# Recognition of a SiaC family protein by a helical minibinder

The binder covers a largely helical surface of a SiaC family regulatory phosphoprotein domain-containing protein from Bacteroidota. A hydrophobic patch lies there, with lysines along one edge and arginine and acidic residues along another.

Target sequence: MENLYIAPTIRTPEIIFDYAKGELELIGRSIPEHAMQYYTPLFNWIDEYLTKPKANTTLNVKMEYFNTSSSKCVLEIIKKLKKLTENNHQLIVNWYYEEDDIDIKRTGEDFQVLTDFSFQFHGIDDLF

Starting binder, 79 residues: NEEEREEELRRRFFELAAPALKSKLNKLKKFFELREDDDEDEDDERRRFLFVFSVLFDEFLEDIDDIYEELLEEFEEEQ

Co-folded model of the target and the binder:
Amino acid sequence: MENLYIAPTIRTPEIIFDYAKGELELIGRSIPEHAMQYYTPLFNWIDEYLTKPKANTTLNVKMEYFNTSSSKCVLEIIKKLKKLTENNHQLIVNWYYEEDDIDIKRTGEDFQVLTDFSFQFHGIDDLF
Amino acid sequence: NEEEREEELRRRFFELAAPALKSKLNKLKKFFELREDDDEDEDDERRRFLFVFSVLFDEFLEDIDDIYEELLEEFEEEQ
Repeated sequence: MENLYIAPTIRTPEIIFDYAKGELELIGRSIPEHAMQYYTPLFNWIDEYLTKPKANTTLNVKMEYFNTSSSKCVLEIIKKLKKLTENNHQLIVNWYYEEDDIDIKRTGEDFQVLTDFSFQFHGIDDLF
Repeated sequence: NEEEREEELRRRFFELAAPALKSKLNKLKKFFELREDDDEDEDDERRRFLFVFSVLFDEFLEDIDDIYEELLEEFEEEQ
């Protein structure tokens, strides 16, 4: 299975999905004009990944900002990956936030409730 | 007869739909239980609530569509 890499732009995050390591990363800002269109390749990659997943999967969410439509897409990514725990595979969701950015931290807390899954929170001083 | 069949379909729909609704309401209740009574901006709190509600509402509508499809399949199998 091939890795997925998408370079960042002013409006879209850097995407680094590494199959061999089972490590999936989203980094930066997400304000695409058409969020569903932007995230569809990520959804397709994850759907294929779930057919032959690694024993341990890590999702690293390092978002500086993301709009409402992107938020719903990220929730869908987490919901898809949560299926790993139904098939005796491990998932860790690492939620990164800048220490002085209460809004990103609170978004992660809301996402925990919405997905019914516990994240690992990492407060970083100079994340961006 | 058809009246008994229609009543059975309505009963089965309710039996599947009620747990789906309860699941979403429990998540909303958990959101409110985690809310702190602090100096948070009321406009920010309202925006967070509306977002959470919109996500749960969309998920409930998807559950309803799934229930409808399941019952339609069962109806066709009984033909």

The binder's second helix lays Phe51, Val52, Val55 and Leu56 across the patch, which includes target Leu75, Phe111 and Leu114. Binder Asp44, Arg48 and Asp58 form salt bridges with target Arg106, Asp110 and Lys72, respectively.

All structures and outcomes here come from prediction rather than measurement. Each mutant is built on and compared with the working design, the best so far.

## p.Phe31Leu/p.Glu40Leu/p.Glu59Phe

The predicted interaction between the target and this mutant benefits greatly. In the binder's first helix, Phe31 rests only against target Asp110, whereas Leu31 also reaches Val113 and Leu114. In the second, Glu59 grazes target Lys79, whereas Phe59 lies against it. Binder loop residue 40 stays marginal. Better nonpolar packing is a plausible cause, though no edit is isolated. All three are carried forward.

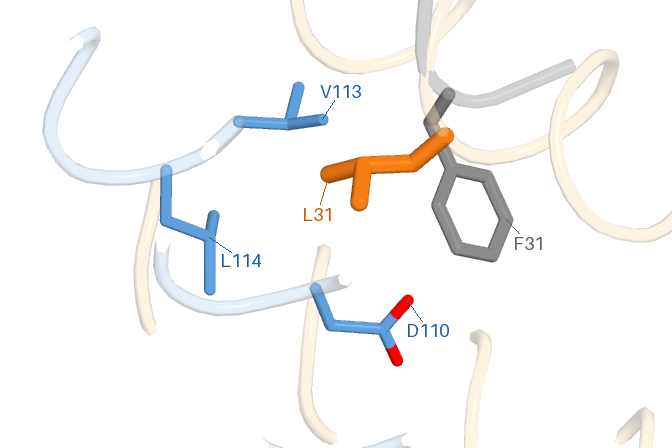
Binder p.Phe31Leu beside target Asp110, Val113 and Leu114, with the old side chain gray, the new orange and target residues blue. Each close-up shows one of several predicted models, with close polar atoms joined by dashes; the text counts only contacts that most of the models share.

## p.Arg48Gln/p.Val52Leu

For this mutant, the computed strength of binding shrinks sharply. In the binder's second helix, neutral Gln48 loses arginine's salt bridge to target Asp110, while residue 52 only brushes target Leu114 before and after. First-helix contacts with target Arg106, Glu109 and Val113 also disappear, suggesting a wider disturbance. Neither edit is kept.

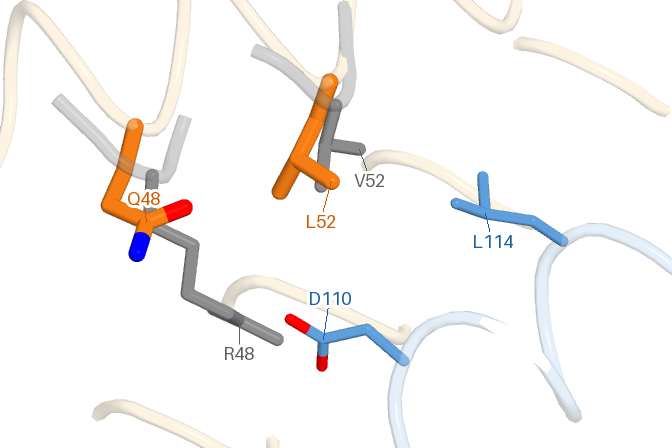
Binder p.Arg48Gln/p.Val52Leu with target Asp110 and Leu114.

## p.Arg35Asn/p.Asp58Ile/p.Glu62Asp

Swapping in these edits is expected to leave a much weaker binder, and they are discarded. In the working design, binder Arg35 pairs with target Glu109 and Asp110, Asp58 with target Lys72, and Glu62 with target Lys79. The mutant cannot be placed reliably, but neutralizing two of these side chains and shortening the third probably undermines those salt bridges.

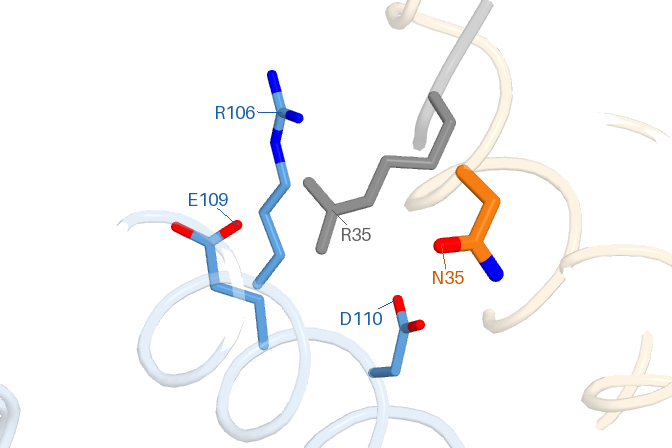
Binder p.Arg35Asn, overlaid on the earlier pose, with target Arg106, Glu109 and Asp110.

## p.Leu31Gly/p.Leu34Lys/p.Arg48Ala

Predicted binding, given these edits, drops steeply, so the working design stands. The mutant's position is uncertain. Binder Gly31 lacks the side chain that covered target Val113 and Leu114, and Ala48 cannot pair with target Asp110. Any attraction between binder Lys34 and target Glu109, which leucine contacted, apparently fails to compensate.

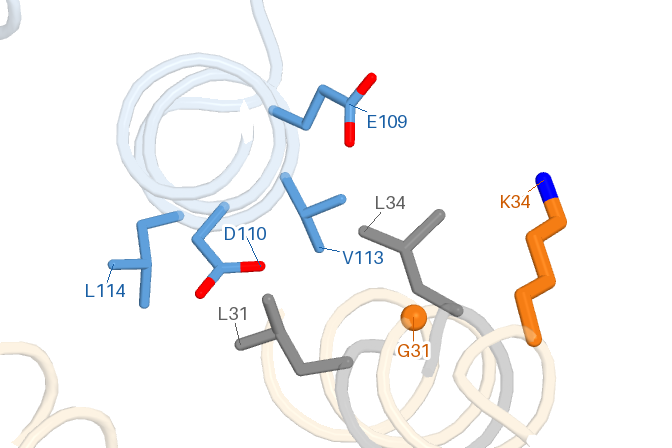
Binder p.Leu31Gly/p.Leu34Lys, overlaid on the earlier pose, with target Glu109, Asp110, Val113 and Leu114.

## p.Lys30Arg/p.Asp39Trp/p.Arg48Leu

The thing to know about this mutant is that it greatly weakens the modelled interaction. No dependable complex emerges. Beforehand, binder Lys30 leans on target Val113 and loop residue Asp39 has no steady partner. Losing binder Arg48's bridge to target Asp110 is a likely contributor. The edits are set aside.

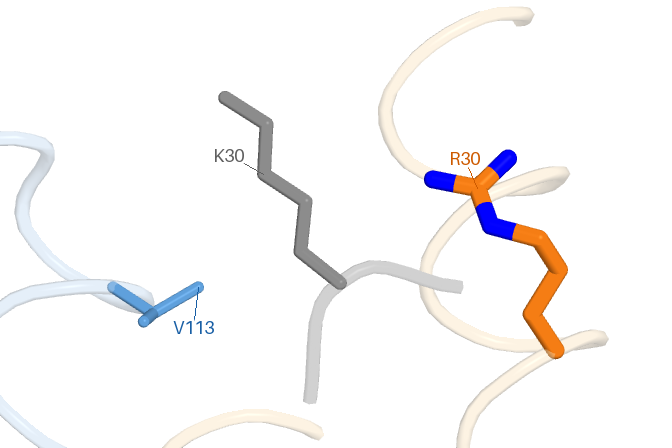
Binder p.Lys30Arg, overlaid on the earlier pose, with target Val113.

## p.Ser54Glu/p.Phe59Tyr/p.Glu62Leu

The predicted interaction suffers with these second-helix edits. Binder Glu54 turns a hydrogen bond to target Lys72 into a salt bridge. However, binder Tyr59 and Leu62 merely skim target Lys79, where Phe59 packed and Glu62 paired charges. These losses seem to outweigh the gain, and nothing is retained.

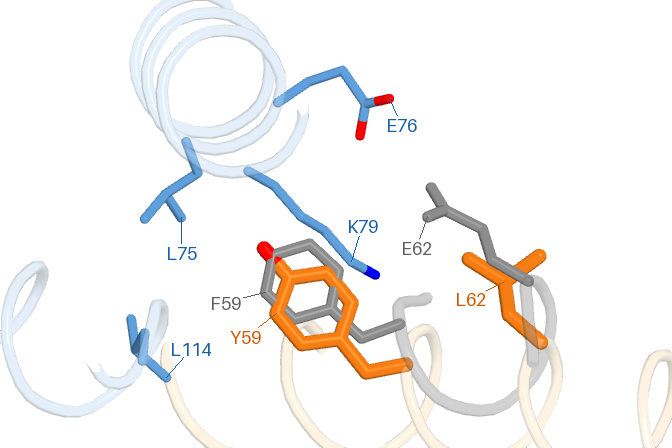
Binder p.Phe59Tyr/p.Glu62Leu with target Leu75, Glu76, Lys79 and Leu114.

## p.Lys27Met/p.Leu31Ala/p.Glu62Arg

For this mutant, expected binding strength falls a long way, and the working design stays. With no trustworthy placement, the explanation rests on the old contacts. Methionine cannot reproduce a lysine side chain's hydrogen bond from binder position 27 to the target Leu114 backbone. Binder Ala31 offers less packing surface, and Arg62 would bring positive charge toward target Lys79.

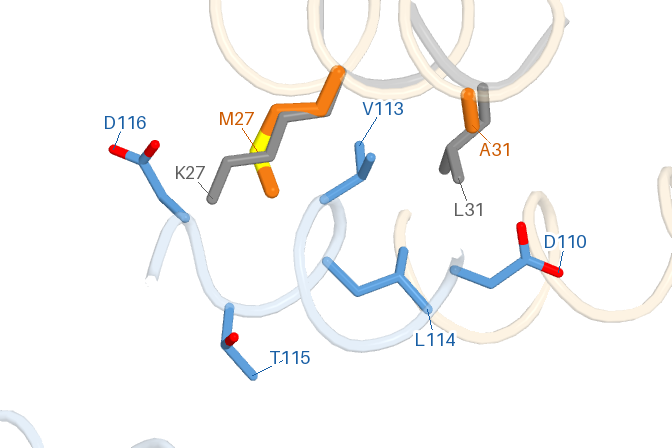
Binder p.Lys27Met/p.Leu31Ala with target Asp110, Val113, Leu114 and Asp116.

## p.Arg48Asn/p.Leu56Phe

Introducing this pair yields a far weaker predicted binder, whose orientation is unresolved. Binder Asn48 lacks the charge that paired with target Asp110, and Phe56 may be too bulky where leucine met target Leu114. Both are dropped.

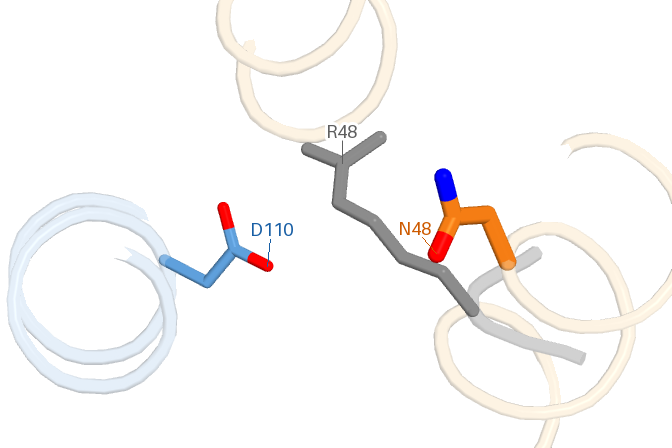
Binder p.Arg48Asn, overlaid on the earlier pose, with target Asp110.

## p.Phe59His/p.Glu62Asp

Computed binding declines with these edits. Binder Asp62 preserves the salt bridge to target Lys79, but His59 gives up phenylalanine's packing there and only grazes target Leu114. The smaller, more polar ring is therefore the likelier cause. Neither edit is adopted.

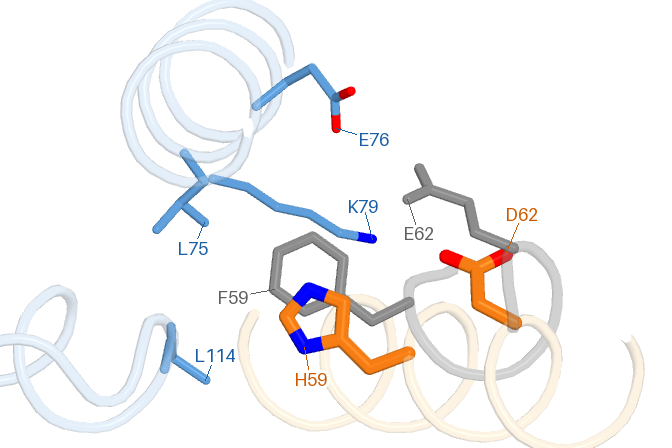
Binder p.Phe59His/p.Glu62Asp with target Leu75, Glu76, Lys79 and Leu114.

## p.Leu31Ile/p.Arg48Tyr/p.Asp58Phe

The point about this combination is that it severely weakens the predicted interaction. Binder Ile31 keeps target Val113 but loses Asp110 and Leu114. Binder Tyr48 hydrogen-bonds to target Asp110 in place of a salt bridge, and Phe58 forfeits the bridge to target Lys72. Shape and charge may both matter. The working design is unchanged.

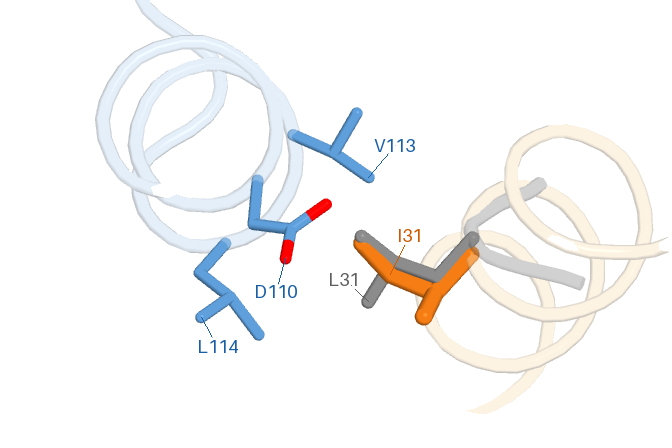
Binder p.Leu31Ile with target Asp110, Val113 and Leu114.

## p.Arg35Lys/p.Leu40Phe/p.Phe51Met

The modelled interaction suffers badly, and the mutant, lacking a reliable bound arrangement, is discarded. Binder Phe51 sits against target Thr68, Ser71 and Phe111, a site that flexible methionine may fill poorly. Binder Lys35 retains charge but lacks arginine's broad guanidinium group for engaging target Glu109 and Asp110. Binder Leu40 had little contact to lose.

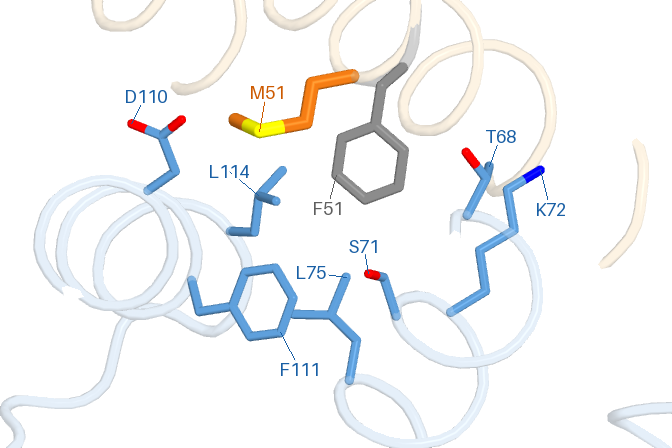
Binder p.Phe51Met, overlaid on the earlier pose, with target residues including Thr68, Ser71, Leu75 and Phe111.

## p.Lys27Arg/p.Glu78Ser

For this mutant, the predicted strength of binding grows. Binder Arg27 keeps the hydrogen bond to the target Leu114 backbone and adds packing against target Val113, Leu114 and Asp116, despite the like charge of target Lys82 nearby. Elsewhere, binder Phe59 reaches target Leu75, and Asp63 pairs with target Lys79. Binder residue 78 has no steady target contact in either form, so arginine is the likelier contributor. Both edits join the working design.

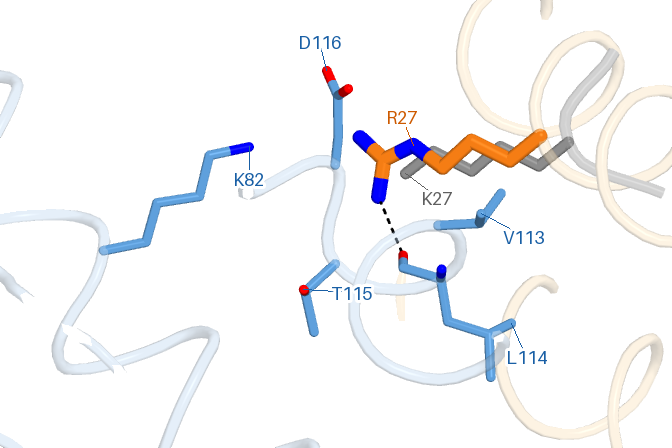
Binder p.Lys27Arg with target Lys82, Val113, Leu114 and Asp116.

## p.Leu21Phe/p.Leu72Met

Swapping in this pair is predicted to leave a much poorer binder, with no well-defined complex. Neither binder leucine steadily touches the target, so contacts do not explain the result; altered packing between the binder's own helices is one possibility. Both leucines stay.

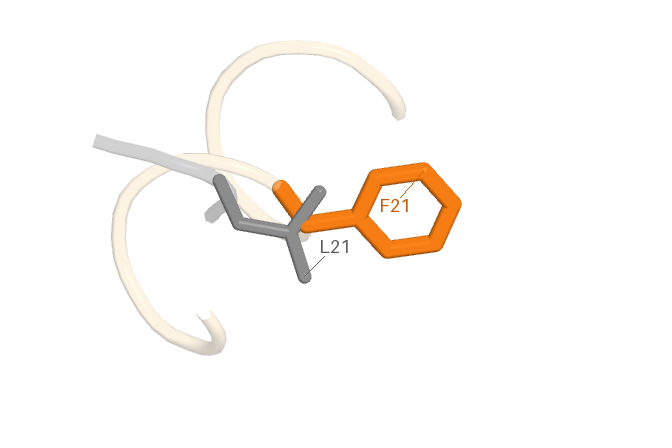
Binder p.Leu21Phe, with no target residue near enough to draw.

## p.Lys30Asp/p.Leu31Pro

Expected binding, given these edits, plunges, and they are not kept. The mutant's placement is doubtful. Proline probably distorts the binder's first helix just where Lys30 and Leu31 meet target Val113, while Asp30 adds negative charge near an acidic stretch of the target.

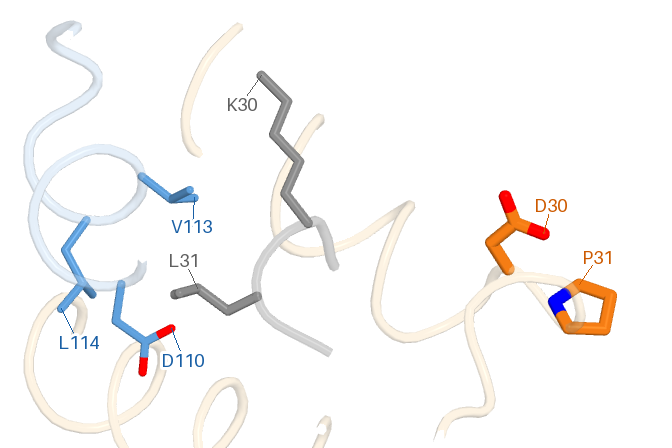
Binder p.Lys30Asp/p.Leu31Pro, overlaid on the earlier pose, with target Asp110, Val113 and Leu114.

## p.Asp38Trp/p.Arg48Asp

The thing to note here is that the computed interaction weakens. Binder loop residue 38 loses its salt bridge to target Arg106, and residue 48 its bridge to target Asp110. The contacts do not explain why this charge reversal costs less than the other mutants replacing binder Arg48. Neither edit is retained.

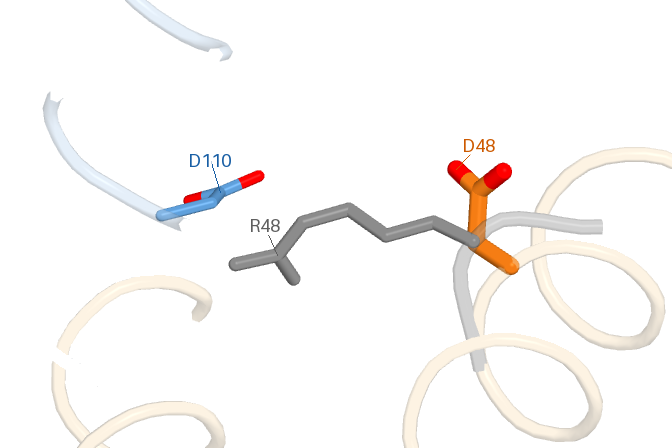
Binder p.Arg48Asp with target Asp110.

## p.Arg27Ile/p.Leu40Asn

The predicted interaction with the target suffers heavily. Binder Ile27 still touches target Val113 and Leu114 but loses Asp116 and the backbone hydrogen bond. Binder residue 40 has no steady partner either way, which suggests that position 27 needs reach and a hydrogen-bond donor. The working design stands.

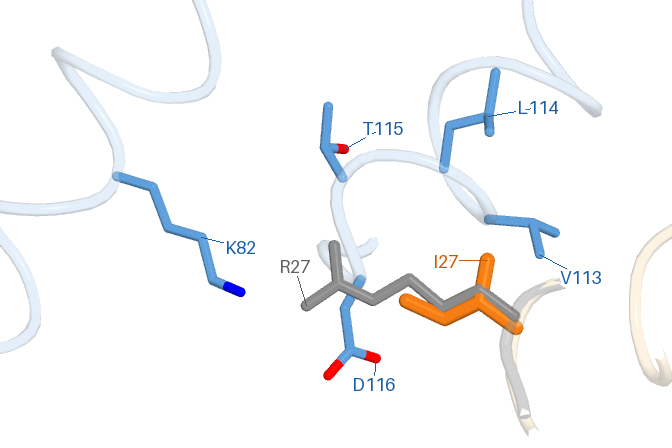
Binder p.Arg27Ile with target Lys82, Val113, Leu114 and Asp116.

## p.Leu31Asn/p.Ser54Gln

For this mutant, modelled binding strength shrinks drastically, and no convincing arrangement is found. Binder Asn31 would put a polar amide where leucine covered target Val113 and Leu114, and Gln54 may not reproduce serine's hydrogen bond to target Lys72. Both are discarded.

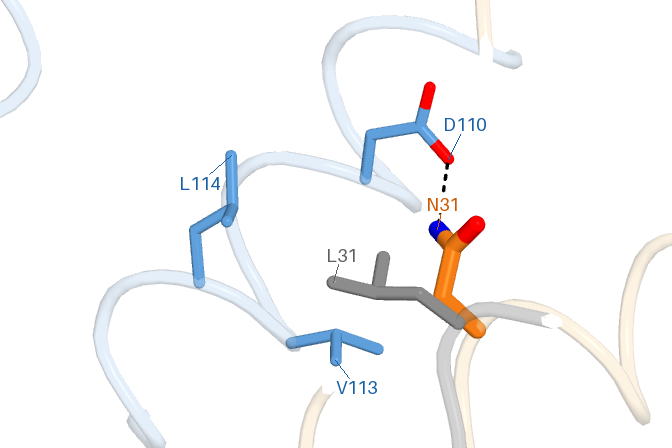
Binder p.Leu31Asn with target Asp110, Val113 and Leu114.

## What the target asks of a binder

The best design carries p.Lys27Arg/p.Phe31Leu/p.Glu40Leu/p.Glu59Phe/p.Glu78Ser. It is predicted to bind far better than the start, through a confidently modelled interface.

Final sequence: NEEEREEELRRRFFELAAPALKSKLNRLKKLFELREDDDLDEDDERRRFLFVFSVLFDFFLEDIDDIYEELLEEFEESQ

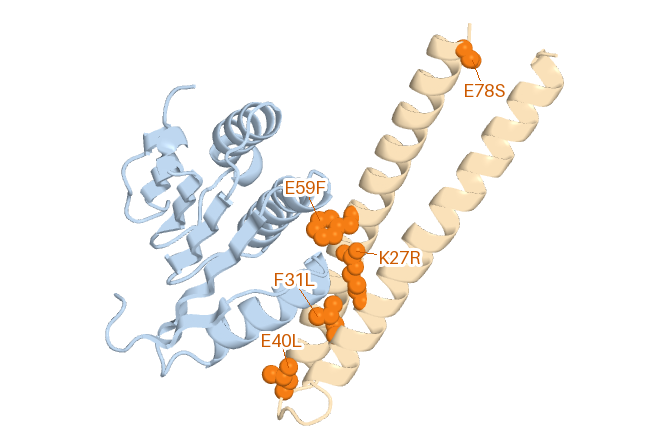
The final complex, target pale blue and binder pale orange, with side chains that differ from the start as orange spheres.

The predictions favor a nonpolar center: binder Leu31 against target Val113 and Leu114, Phe51 against target Leu75 and Phe111, and Phe59 against target Leu75 and Lys79, supported by binder Val55 and Leu56. At binder position 27 they favor arginine, which combines packing with a hydrogen bond to the target backbone.

Around this center they favor complementary charges. Binder Arg35 and Arg48 face the target's acidic Glu109 and Asp110 edge, while acidic binder residues 38, 58, 62, 63 and 66 meet target Arg106, Lys72, Lys79 and Lys83.

Because edits always came in groups, each preference is an inference. The predictions argue against small, polar, β-branched or helix-breaking residues at binder position 31, more polar rings at 59, replacing Arg48, and assuming that leucines away from the interface are free to change.